Mutating a nanobody against the UCH catalytic domain of Dictyostelium ubiquitin carboxyl-terminal hydrolase L5

A surface that mixes exposed hydrophobic side chains with charged groups and open loop backbone is awkward to bind, because a partner must cover the greasy parts without stranding the polar ones. That was the problem at this site on the UCH catalytic domain of ubiquitin carboxyl-terminal hydrolase isozyme L5 from Dictyostelium discoideum. All structures and binding outcomes here were predicted by computer, and none came from an experiment.

Target sequence: GWCTIESDPGVFTELITKIGVKDIQVEELYTLDSSEYDRLKPVLGLIFLFKWEKEEENRTISDNENIFFANQVIQNACATQAILSVLLNSEGIELGEELSNFKSFVGDFPPMMKGEAIGNSELIKETHNSFTVQDPFIFSKKKNRKPSDAFHFISFIPFQGKVYELDGLKKGPYCLGDCTPDNWLEIATPFIQKRMEKYSQGEIRFNLMAVIK

Starting nanobody (VHH, 124 residues): QVQLVESGGGMVQPGGSLRLSCAASGFTSSIKQMSWVRRAPGKGPEWVSTIDIDSGDTSYADSVKGRFTISRDNAKNTLYLQMNSLKPEDTALYYCTALVSLETDDGWEYRLYWGQGTQVTVSS

Residues are numbered sequentially along each chain, not by an antibody scheme. At the start, the nanobody's CDR3 lay along target residues Gln72 to Asn76 and reached the helix carrying Met112, Met113 and Glu116, while framework residues covered the area around target Pro110. Each mutant was made from the working design, meaning the best so far, and compared with it.

1. Y110M with L112S ranked slightly better, and this became the working design. Binder Met110 kept the tyrosine's backbone hydrogen bond to target Val73 and its packing against Val73 and Met112. Binder Ser112 added a hydrogen bond to target Glu116, which leucine had only rested against. A hydroxyl plausibly suited that carboxylate better, although the two mutations were not separated.

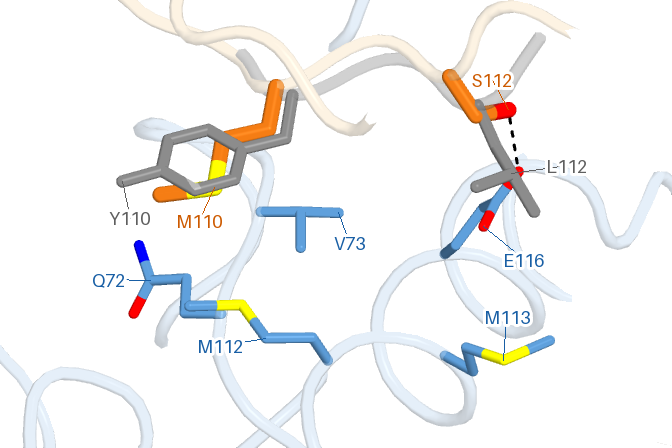
Y110M and L112S near target Val73, Met112 and Glu116, with old side chains gray, new ones orange and target residues blue. Each close-up shows one of several predicted models, with close polar atoms joined by dashes; some don't hold up in repeat predictions, and the text doesn't count them.

2. W108Y made the modelled interaction far weaker. Binder Trp108 had nestled against target Gln72, Val73, Ile74, Gln75 and Leu169, hydrogen bonding to Gln75 through both backbone and side chain. With tyrosine, the nanobody could not be placed reliably, suggesting that the smaller phenol could not stand in for the broad indole.

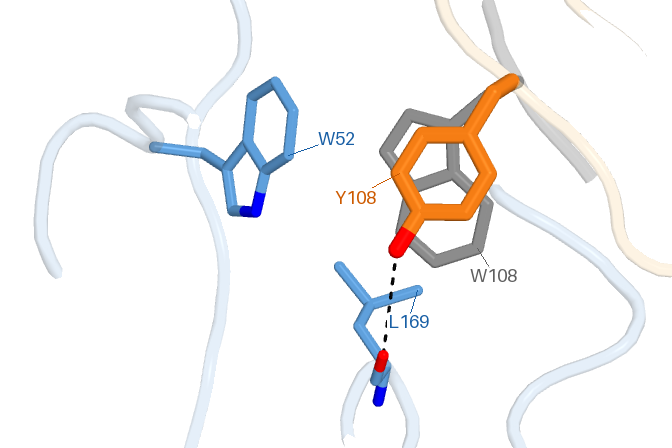
W108Y, with the old binder laid onto the new pose, and target Trp52 and Leu169.

3. W108Y combined with S112L also ranked far worse. It removed both the indole and the serine hydroxyl that had bonded to target Glu116, and no dependable pose emerged. Since W108Y alone had done similar damage, this said little about leucine.

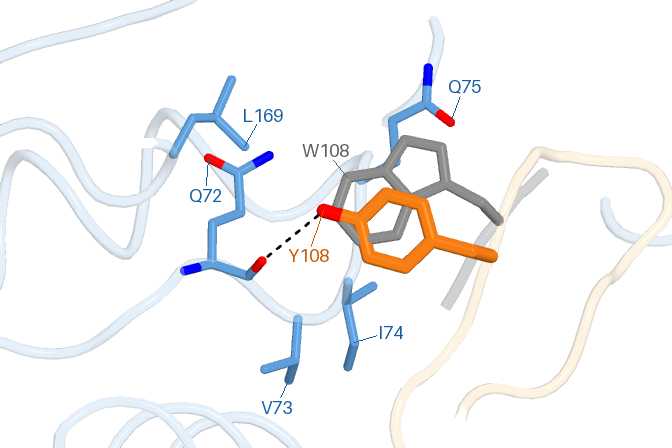
W108Y beside target Gln72 to Gln75 and Leu169.

4. E109V left the ranking essentially unchanged and was not kept. Valine lay against target Ile74 as glutamate had, so that contact apparently needed no charge. A salt bridge appeared between binder Asp57 and target Lys171, and binder Trp108 reached target Pro147, without net benefit.

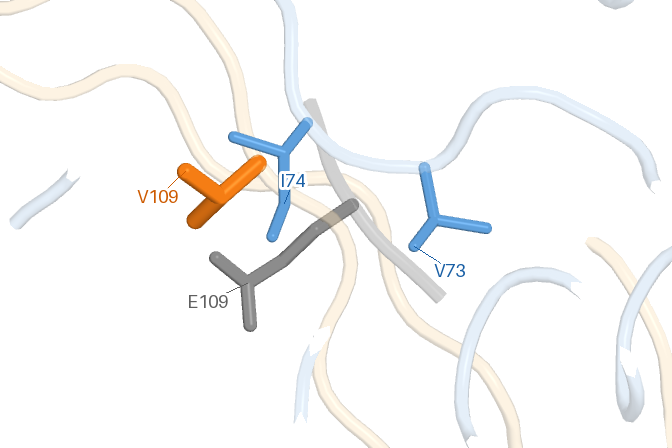
E109V beside target Val73 and Ile74.

5. Q33L with D106T ranked about level, so the working design stayed. In CDR1, Leu33 touched target Met112 just as glutamine had. In CDR3, Thr106 retained the hydrogen bond to target Asn76, which ran through backbone, and added contact with target Gly1. Binder Trp47 lost target Phe109, but the interface was largely preserved.

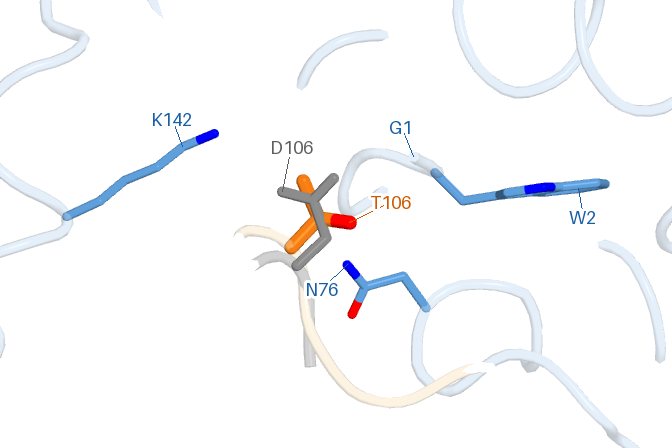
D106T with target Gly1, Trp2, Asn76 and Lys142.

6. L99F made the modelled interaction far stronger and was carried forward. Leucine at this CDR3 position had reached only target Met112, whereas phenylalanine spanned Met112, Met113 and Glu116. Flexible methionines pack well against aromatic rings, so fuller coverage of the helix probably explained the gain. It came despite lost packing between binder Trp47 and target Phe109, and between binder Ser112 and target Glu116.

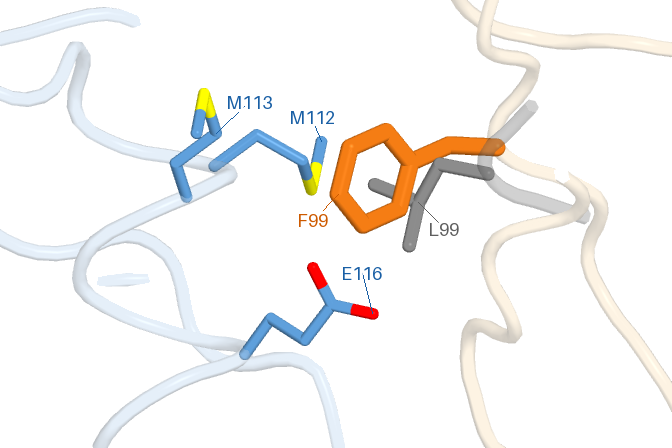
L99F against target Met112, Met113 and Glu116.

7. S30G, S101A and M110H together ranked far worse. Binder positions 30 and 101 had no lasting target contact before or after. Binder His110 still held target Val73 but lost Met112, perhaps because a polar ring suited that hydrophobic spot poorly. New salt bridges from binder Asp106 to target Lys141 and Arg145 did not compensate. The serine mutations might also have altered loop shape, so histidine could not take all the blame.

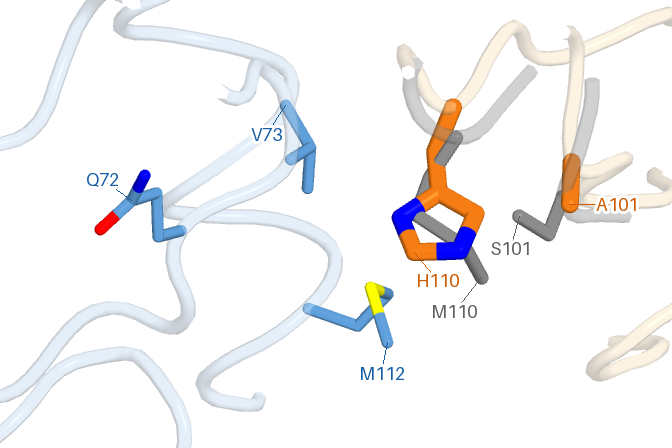
M110H and S101A, with target Gln72, Val73 and Met112.

8. W108Y and S112L, now on the Phe99 background, again gave a far weaker modelled interaction. Without the tryptophan against target Gln72 to Gln75 and the serine at target Glu116, the binding mode was uncertain. Better helix packing evidently could not rescue this pair.

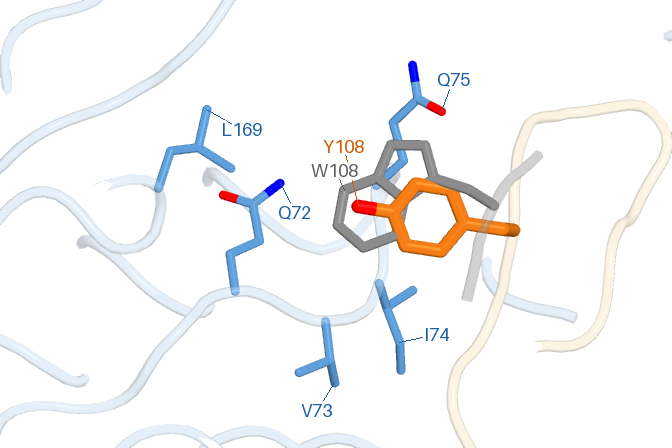
W108Y with target Gln72 to Gln75 and Leu169.

9. T50L, S55T and S112H ranked better, and all three entered the working design. In CDR2, Leu50 settled against target Pro110, which threonine had only grazed, while Thr55 gave up serine's hydrogen bond to target Lys171. Binder His112 kept the hydrogen bond to target Glu116 and added packing there. Either new contact could have outweighed the lost bond.

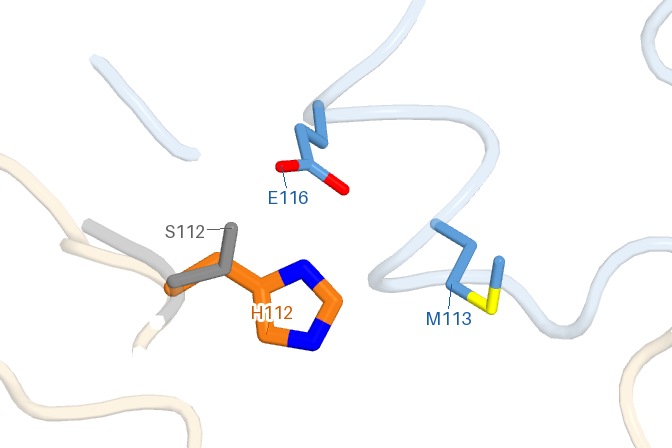
S112H beside target Met113 and Glu116.

10. With E109I and M110V, the modelled interaction became far weaker. The original binder residues had contacted target Ile74, Val73 and Met112, but the mutant had no trustworthy pose. Adjacent beta-branched residues may have disturbed the backbone pairing with target Val73, or valine may have been too short to reach Met112.

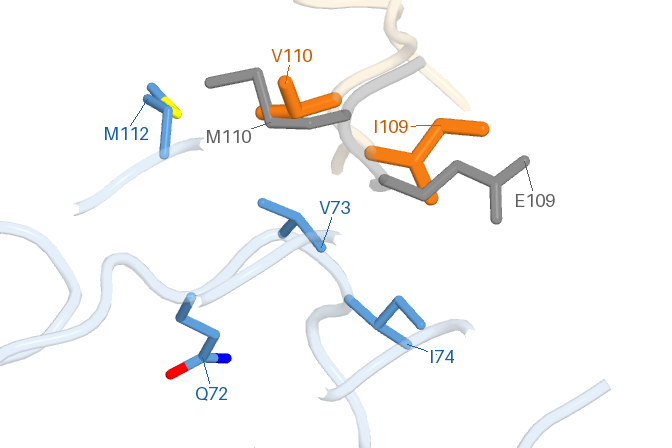
M110V and E109I near target Gln72, Val73, Ile74 and Met112.

11. E109L plus H112R ranked worse. Binder Leu109 still touched target Ile74, and Arg112 replaced histidine's hydrogen bond with a salt bridge to target Glu116 while also reaching Met113. Binder Trp47 and Thr55 gained hydrogen bonds too. These favorable-looking contacts did not explain the decline.

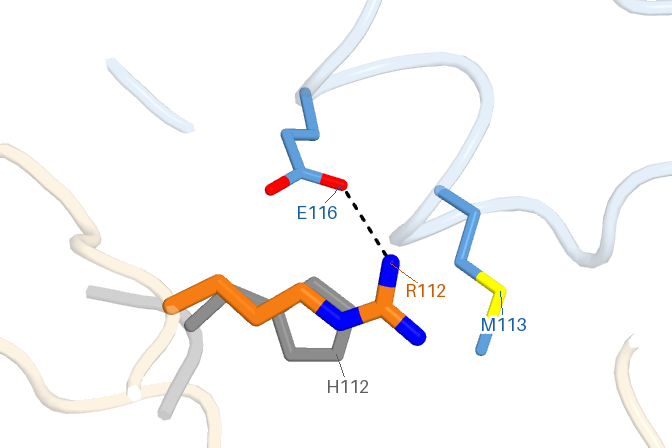
H112R beside target Met113 and Glu116.

12. F99L and M110Y, both returns to starting residues, ranked far worse. Binder Leu99 lost target Met113 and Glu116, and binder Gln33 slipped off target Met112, whereas Tyr110 made the same contacts as methionine. Given the sixth mutant, losing phenylalanine was the likelier cause.

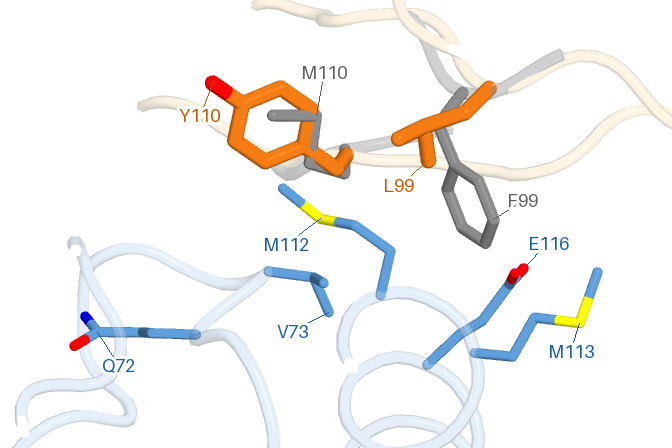
M110Y and F99L with target Val73, Met112, Met113 and Glu116.

13. L50W weakened the modelled interaction. Tryptophan still met target Pro110, but binder Trp47 and Phe99 both lost target Met113, and binder Met110 lost target Met112. The bulky ring probably propped the nanobody away from the helix.

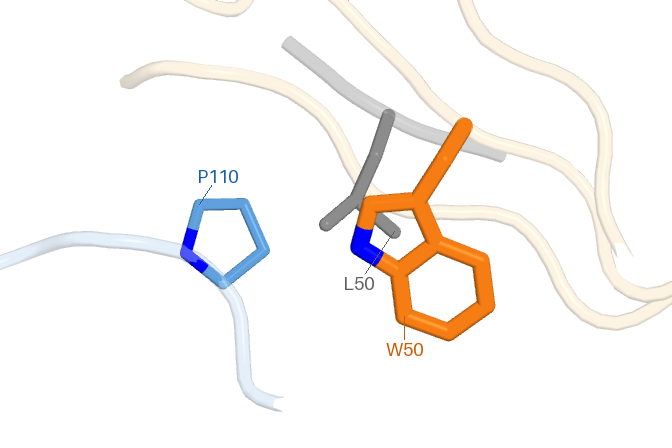
L50W beside target Pro110.

14. W108V with M110V ranked far worse. Short, branched side chains replaced those that had covered target Gln72 to Gln75, Leu169 and Met112, and no reliable placement remained. This fitted the earlier Trp108 replacements, though either mutation could have contributed.

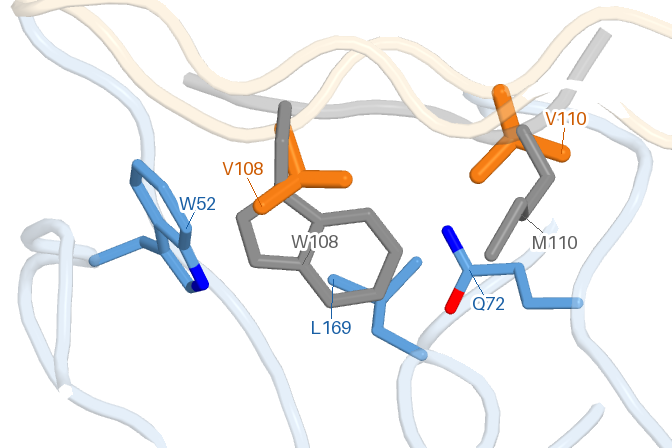
W108V and M110V, with the old binder laid onto the new pose, and target Trp52, Gln72 and Leu169.

The best design overall was the ninth mutant, carrying T50L, S55T, L99F, Y110M and L112H relative to the start. It ranked far better than the starting nanobody, and its confidently predicted interface also included a salt bridge from binder Asp52 to target Lys171.

Final sequence: QVQLVESGGGMVQPGGSLRLSCAASGFTSSIKQMSWVRRAPGKGPEWVSLIDIDTGDTSYADSVKGRFTISRDNAKNTLYLQMNSLKPEDTALYYCTAFVSLETDDGWEMRHYWGQGTQVTVSS

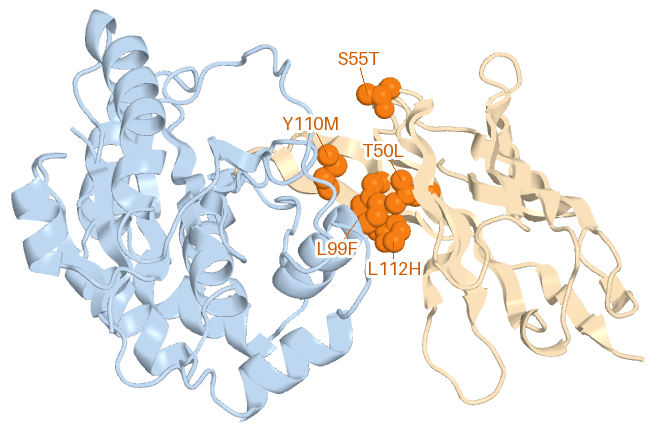
The whole final complex, with the target pale blue, the binder pale orange and side chains that differ from the start as orange spheres.

For this target, the predictions favored two aromatic anchors in CDR3: Trp108 against the target's Gln72 to Gln75 stretch, and Phe99 across its Met112 and Met113. Binder position 110 did best with methionine, which paired with target Val73 through the backbone while reaching Met112. In support, the favored design had a medium-sized hydrophobic residue at binder position 50, against target Pro110, and a hydrogen-bonding histidine at binder position 112, facing target Glu116.

The predictions argued against replacing Trp108, shrinking Phe99 or crowding position 50 with tryptophan. Histidine or valine at binder position 110 and arginine at 112 also fared poorly, though only tested alongside other mutations, and no mutant with a hydrophobic residue at 109 improved. Extra salt bridges were no guarantee of stronger predicted binding.